User: My target is a plasmid stabilization system protein from Burkholderiaceae: MTYRVRYTRAARADLVRLYQVLLEQDLDAAARALDAIHRGVDVLRTFPFTCRKAEGENPFLRELIVSFGSSGYVVLFEIEEGHTVAILAVRSQREEDYY

My starting binder is a nanobody: QVQLVESGGGMVQPGGSLRLSCAASGFFVVFWDMSWVRRAPGKGPEWVSYISILSYDTDYADSVKGRFTISRDNAKNTLYLQMNSLKPEDTALYYCARLPDPDDPDSRPIWGQGTQVTVSS

Modelled complex:
Amino acid sequence: MTYRVRYTRAARADLVRLYQVLLEQDLDAAARALDAIHRGVDVLRTFPFTCRKAEGENPFLRELIVSFGSSGYVVLFEIEEGHTVAILAVRSQREEDYY
Amino acid sequence: QVQLVESGGGMVQPGGSLRLSCAASGFFVVFWDMSWVRRAPGKGPEWVSYISILSYDTDYADSVKGRFTISRDNAKNTLYLQMNSLKPEDTALYYCARLPDPDDPDSRPIWGQGTQVTVSS
Repeated sequence: MTYRVRYTRAARADLVRLYQVLLEQDLDAAARALDAIHRGVDVLRTFPFTCRKAEGENPFLRELIVSFGSSGYVVLFEIEEGHTVAILAVRSQREEDYY
Repeated sequence: QVQLVESGGGMVQPGGSLRLSCAASGFFVVFWDMSWVRRAPGKGPEWVSYISILSYDTDYADSVKGRFTISRDNAKNTLYLQMNSLKPEDTALYYCARLPDPDDPDSRPIWGQGTQVTVSS
């Protein structure tokens, strides 16, 4: 019972933006942030329904909270047919709520 | 400017080892599915190995499984292929490839120019 994870174009762009900011500040933090996101997303391969529902009526639209030091990331994803999880967006918990 | 530059090829005797490198610029390898592909003399392209976006999921062609290892170093933005127990059949031009984004219909693979590996007595 393993889900395949795919990343939308928007999600990839979010990841690049977040990583670039960290690289400019702290190479070690950038590496640890990637590891934290990877470990969080890896949970979705097995337990995607344990994550909280996003706003709205769609029960398959969920958010994964990734803790990272005093900050964190919110990963918006959708549980799709065929045992697939689509990563739709990634944001820092300290950013405005847009991509 | 997106670019992939392979290095580390050369001549080696059967049973030897080589490590290929693929230095990327203009994008981060960690956010793409990446692959090694080889072209032996007089033959078409043969997929060798794969590593997935963000995760460390890897896969290999049967002909190299157990002998080759794909990896990446995110800090150096570099993809590697460790090749052990090399055989004459491994002689080929080895390419690093960034695979297309399946969610972008305009996405196309990006290739390097390749690095030659020659395995002979």

How does it sit on the target?

Expert: All structures and binding outcomes here are computed rather than measured. Numbering is sequential along each chain, with no antibody scheme.

In the binder's CDR1, Phe28, Val30 and Phe31 cover a helical patch formed by target Leu15, Val16, Tyr19, Gln20, Leu23 and Leu34, while Trp32 and the Phe31 backbone meet target Arg12. In CDR2, Ile53 and Leu54 touch target Tyr7, Tyr56 rests on target His38, and Asp57 pairs with target Arg45. CDR3's Asp101, Asp103 and Asp104 form salt bridges with target Arg12, Arg6 and Arg9, respectively.

User: Would ordering Leu54→Met give me a better binder than I have now?

Expert: Yes, it is predicted to be better, and becomes the running best. Leucine touches only target Tyr7. Methionine also reaches Leu15, Leu34 and Ile37, and its backbone hydrogen-bonds to His38. Its flexible, unbranched chain probably fits farther into this hydrophobic patch.

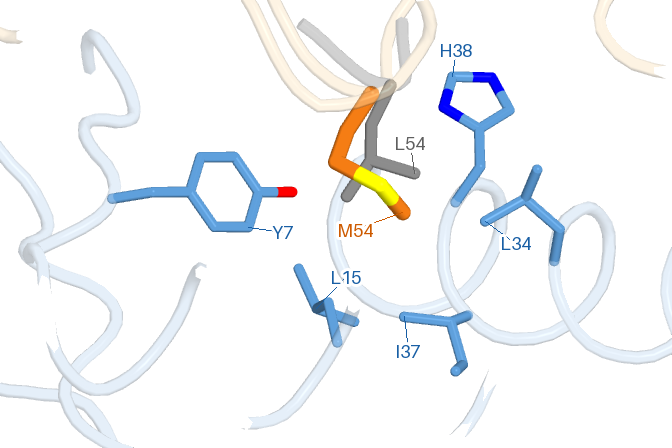
Leu54→Met near target Tyr7, Leu34 and Ile37, with the old side chain gray, the new one orange and target residues blue. These views use one predicted model apiece and draw its polar contacts as dashes; the discussion ignores those that don't recur across predictions.

User: Does Phe31→Leu + Met54→Ile reduce affinity for the target?

Expert: Yes, it reduces predicted affinity, so the running best stands. Leu31 keeps target Leu15 and Val16 but loses Tyr19 and Leu34. Ile54 gives up target Leu34, Ile37 and the hydrogen bond to His38. Both replacements have less reach, and either could be responsible.

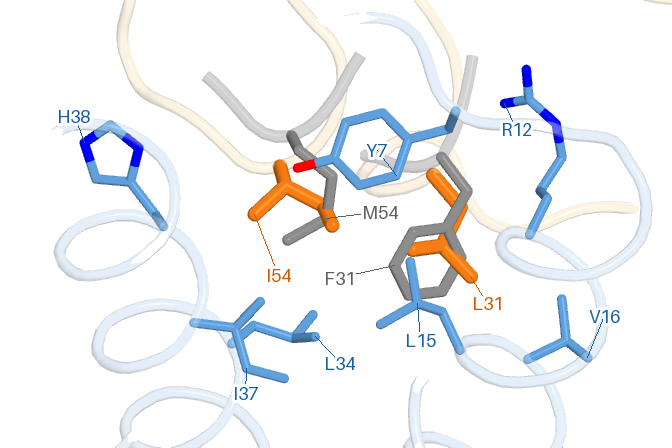
Phe31→Leu + Met54→Ile among target Tyr7, Leu15, Val16 and Leu34.

User: What does Ile53→Tyr do to affinity?

Expert: It sharply reduces predicted affinity and is dropped. Tyrosine keeps target Tyr7 and adds Arg12, but that arginine loses its contact with binder Trp32 and its hydrogen bond to the Phe31 backbone. The bulky ring may push it away from CDR1.

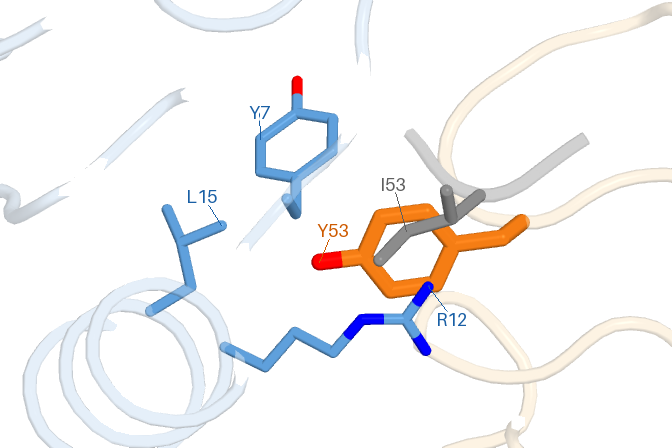
Ile53→Tyr beside target Tyr7, Arg12 and Leu15.

User: Does the Ser55→Asn + Tyr56→His design enhance binding?

Expert: Yes, it enhances modelled binding and becomes the running best. Tyr56 simply leans on target His38. Histidine nestles against target Tyr7, His38 and Val41, hydrogen-bonds to Tyr7 and Asp42, and bonds through its backbone to Arg45. A compact ring with two nitrogens seems suited to this partly polar site. Residue 55 only grazes the target either way, though the pair leaves its share uncertain.

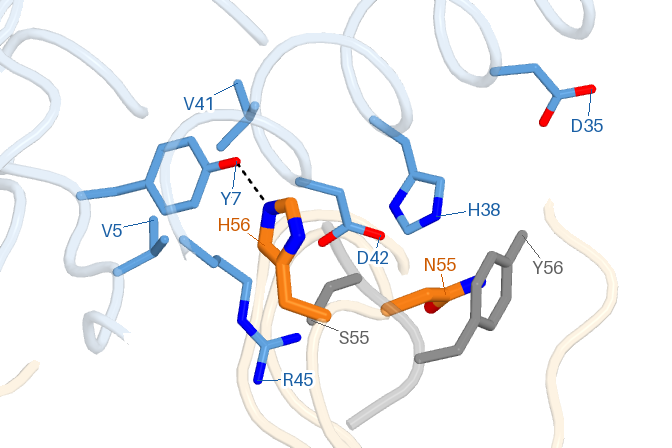
Ser55→Asn + Tyr56→His near target Tyr7, His38, Asp42 and Arg45.

User: Predict the direction in which Phe31→Trp + Asp103→Ala shifts affinity.

Expert: Downward; expected affinity drops steeply, and neither mutation is kept. Trp31 retains phenylalanine's contacts and also presses on target Arg12. Ala103 trades the salt bridge with target Arg6 for a backbone hydrogen bond to Arg9. Binder Met54 and His56 also lose target Leu15 and His38, respectively. Added bulk, lost charge or both could be to blame.

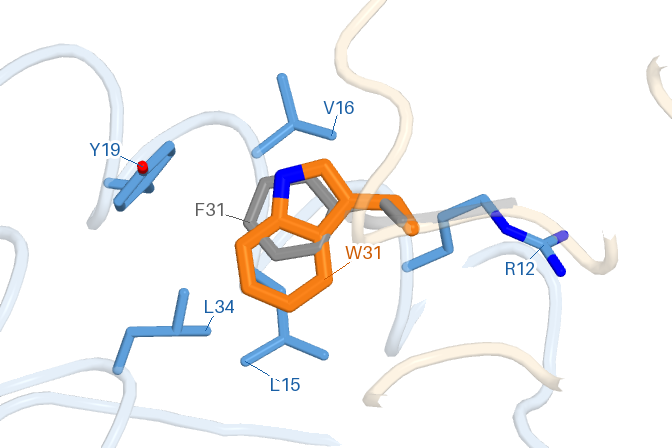
Phe31→Trp among target Arg12, Leu15, Val16, Tyr19 and Leu34.

User: Would Met54→Leu + Asn55→Ser + Asp57→Glu give me a better binder?

Expert: No, an equivalent one is predicted, so the running best stays. Glu57 preserves the salt bridge with target Arg45, and residue 55 remains peripheral. Leu54 keeps target Tyr7 and the backbone bond to His38 but loses Leu15, Leu34 and Ile37. The contacts don't explain why that costs so little; methionine's advantage may depend on its neighbours.

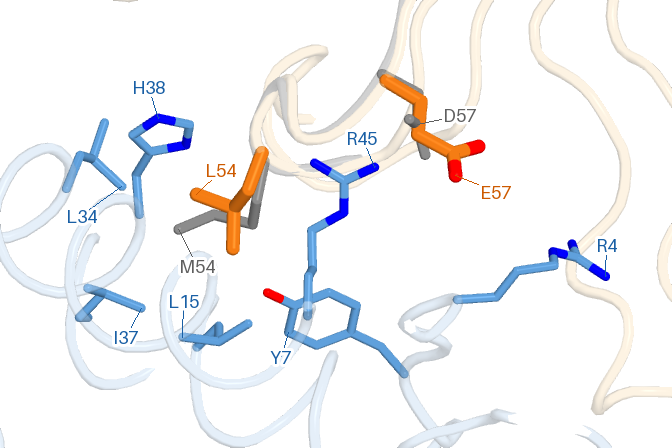
Met54→Leu + Asp57→Glu with target Tyr7, Leu34, His38 and Arg45.

User: Does Asp57→Glu alone reduce affinity?

Expert: No, computed affinity stays about the same, and Asp57 remains. Either acid pairs with target Arg45, whose flexible side chain probably accommodates the extra length. Binder His56 gains packing against target Val5 and Asp42, without evident benefit.

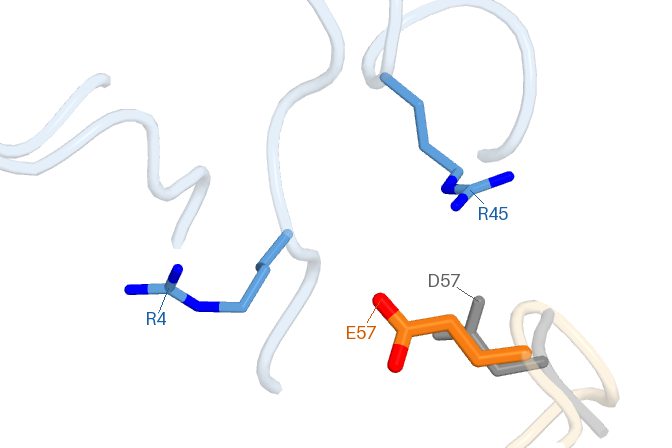
Asp57→Glu beside target Arg4 and Arg45.

User: What does Ile53→Ala do to affinity?

Expert: It leaves predicted affinity essentially alone and is not carried forward. Even alanine still touches target Tyr7, with small contact shifts elsewhere, so isoleucine's extra carbons appear to contribute little.

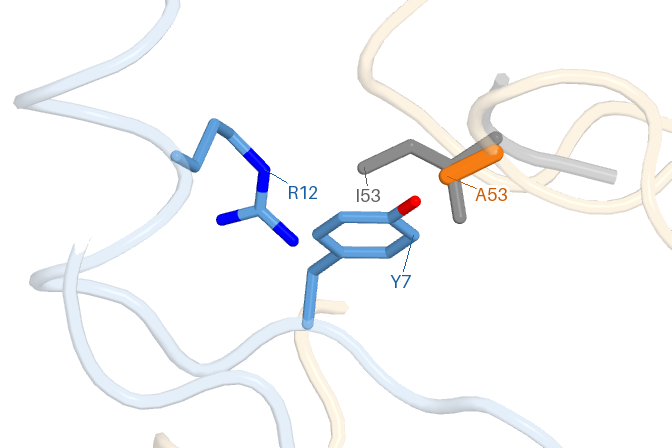
Ile53→Ala next to target Tyr7 and Arg12.

User: Does the Ile53→Val + Asn55→Ser + His56→Tyr design enhance binding?

Expert: No, modelled binding is far weaker, and the design is set aside. Val53 still meets target Tyr7, and Ser55 still skims target His38. Tyr56 keeps only His38, losing histidine's hydrogen bonds to target Tyr7, Asp42 and Arg45. That lost network is the likeliest cause, though three mutations come together.

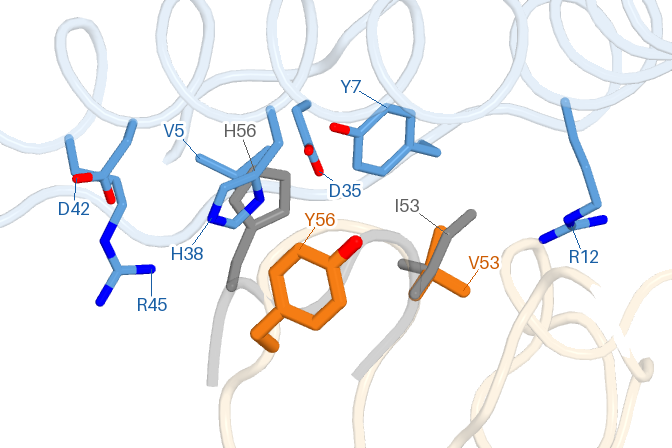
Ile53→Val + His56→Tyr near target Tyr7, His38, Asp42 and Arg45.

User: Which way does Ile53→Met + Asn55→Ser + Arg108→Lys shift affinity?

Expert: Upward; predicted affinity rises, and all three mutations enter the running best. Met53 keeps target Tyr7 and adds Arg12, whose contacts with CDR1 survive. Perhaps methionine bends where tyrosine cannot. Binder Met54 loses target Leu15, residue 55 stays marginal, and neither residue at 108 has a lasting target contact. Met53 is thus a plausible contributor, but its effect is not isolated.

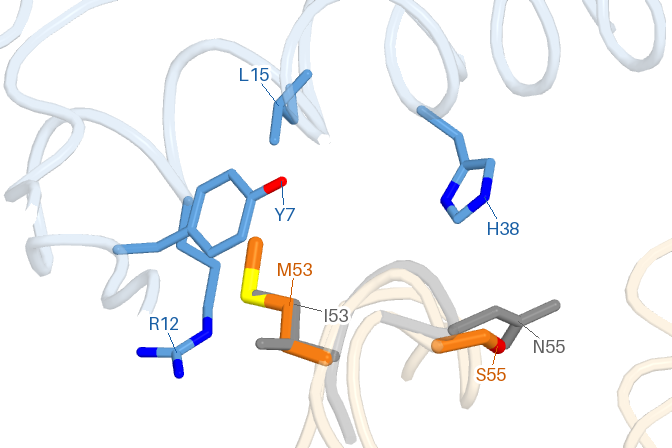
Ile53→Met + Asn55→Ser with target Tyr7, Arg12, Leu15 and His38.

User: Would ordering Met54→Trp give me a better binder?

Expert: No, a far worse one is predicted, so Met54 stays. Tryptophan adds target Leu15 and a hydrogen bond to Tyr7, but loses the backbone bond to His38. Meanwhile, binder His56 loses target Val5 and its own bond to Tyr7, and binder Met53 leaves target Arg12. The large ring seems to fit at its neighbours' expense.

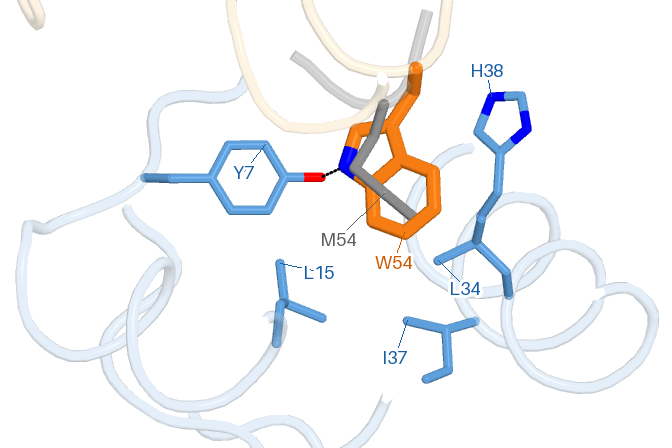
Met54→Trp among target Tyr7, Leu15, Leu34, Ile37 and His38.

User: Does Ser55→Asn + His56→Asn reduce affinity?

Expert: Yes, expected affinity falls, and the running best holds. Asn55 hardly engages the target. Asn56 keeps the hydrogen bonds to target Tyr7 and Arg45, but loses the one to Asp42 and all of histidine's packing. Binder framework residue Asn74 also loses a contact with target Leu34. A small amide apparently replaces only part of what the ring does.

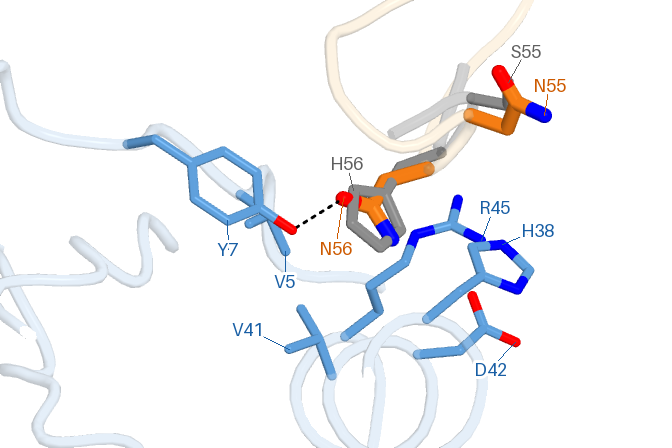
Ser55→Asn + His56→Asn near target Tyr7, His38, Val41 and Asp42.

User: What does Asp33→Glu do to affinity?

Expert: It leaves computed affinity about where it is, and Asp33 is retained. Neither acid makes a stable contact with the target, which probably explains the indifference.

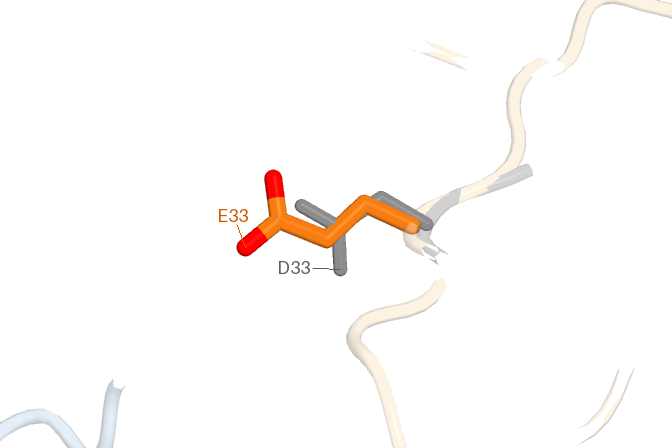
Asp33→Glu, with no target residue near enough to draw.

User: Does the His56→Gln + Asp101→Thr + Pro105→Arg design enhance binding?

Expert: No, it reduces predicted binding and is discarded. Gln56 touches target Val5 and hydrogen-bonds to Tyr7, His38 and Arg45, but lacks the Asp42 bond and most of the ring's packing. Thr101 replaces a salt bridge to target Arg12 with a hydrogen bond, and binder Asp103 loses its bridge to target Arg6. Residue 105 has no persistent contact in either form. A less negative CDR3 may suit these arginines poorly, but that cannot be separated from the change at 56.

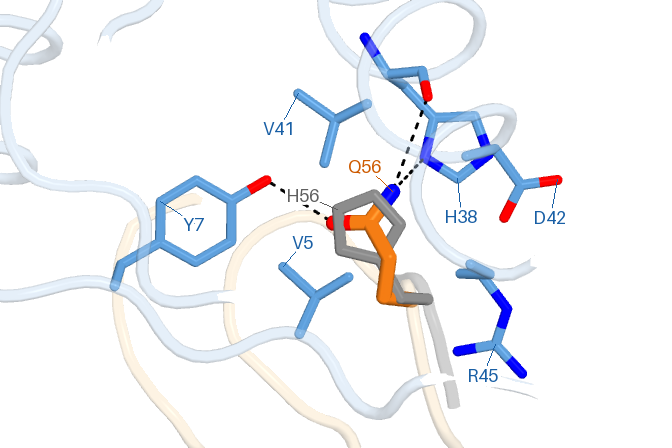
His56→Gln beside target Val5, Tyr7, His38 and Asp42.

User: Predict the direction in which Phe28→Tyr + His56→Ala shifts affinity.

Expert: Downward; modelled affinity drops a long way, so neither is adopted. Tyr28 covers target Val16, Tyr19, Gln20 and Leu23, just as phenylalanine does. Ala56 loses histidine's whole network and merely brushes target His38, making it the stronger suspect.

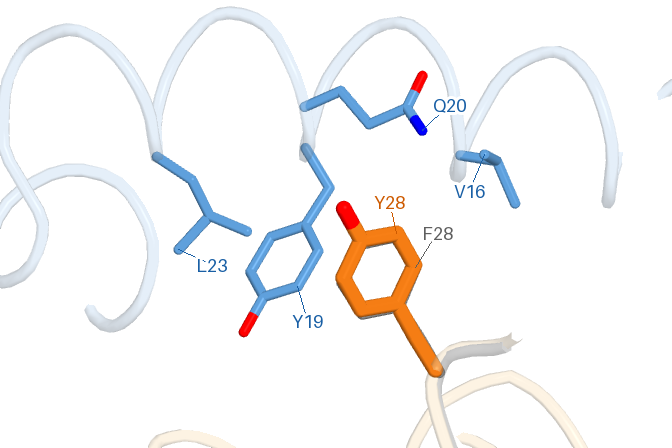
Phe28→Tyr against target Val16, Tyr19, Gln20 and Leu23.

User: Would Phe31→Trp on its own give me a better binder?

Expert: No, it is predicted to be far worse, and Phe31 stays. Tryptophan again keeps the old contacts and adds packing on target Arg12, but binder Phe28 loses target Val16, Tyr19 and Gln20. The larger ring probably crowds the shared patch, and here it does harm even with binder Asp103 intact.

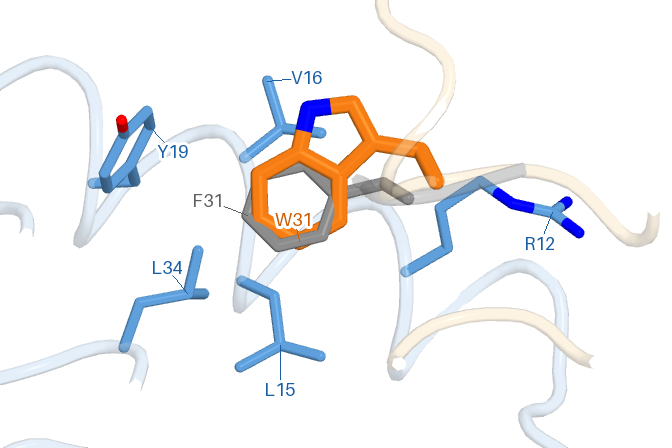
Phe31→Trp with target Arg12, Leu15, Val16, Tyr19 and Leu34.

User: Does Met53→Val + Met54→Leu + His56→Tyr reduce affinity?

Expert: Yes, it greatly reduces predicted affinity, leaving the running best unchanged. Val53 loses target Arg12. Leu54 gains target Leu15 but loses Ile37 and His38, and Tyr56 again keeps only target His38. Binder Asp104 also stops packing against target Arg9. The blame may be shared, though every design that replaces His56 fares worse.

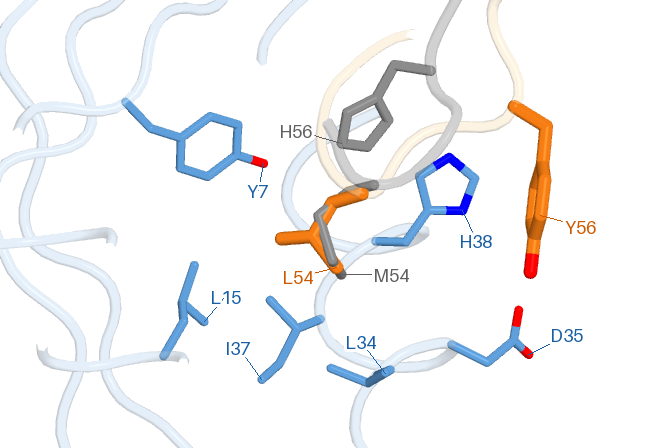
Met54→Leu + His56→Tyr near target Tyr7, Leu34 and His38, with the old binder laid onto the new pose.

User: Which design is best overall?

Expert: The one carrying Ile53→Met + Leu54→Met + Tyr56→His + Arg108→Lys, with position 55 back at serine. It is predicted to bind far better than the start, and its interface is modelled with confidence.

Its sequence is: QVQLVESGGGMVQPGGSLRLSCAASGFFVVFWDMSWVRRAPGKGPEWVSYISMMSHDTDYADSVKGRFTISRDNAKNTLYLQMNSLKPEDTALYYCARLPDPDDPDSKPIWGQGTQVTVSS

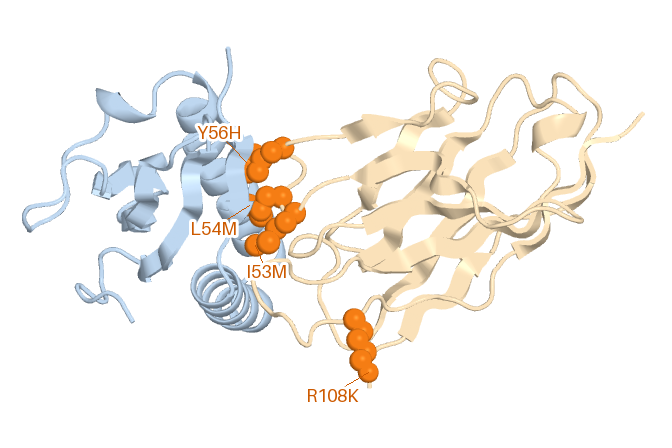
The final complex, with the target pale blue, the binder pale orange and side chains that differ from the start as orange spheres.

User: What does this target want from a binder?

Expert: The predictions favor histidine at binder position 56, where one small ring can both pack and hydrogen-bond among target Tyr7, His38, Val41 and Asp42. Designs with tyrosine, asparagine, glutamine or alanine there all fare worse, although each carries other mutations too. Beside it, flexible hydrophobic side chains suit 53 and 54. Methionine serves at both, though alanine matches isoleucine at 53 and leucine is tolerated at 54 in one combination.

In CDR1, the predictions favor keeping Phe28 and Phe31 over the target's largely hydrophobic helical patch. They also support retaining acids at binder 57, 101, 103 and 104 opposite the target's arginines, though that rests on contacts and combined mutations. Lengthening the acid at 33 or 57 brings no expected gain.

The changes to avoid are replacing His56 and adding bulky rings: tryptophan at 31 or 54, or tyrosine at 53. Each of those rings gains contacts of its own while its neighbours lose theirs, and predicted binding falls sharply.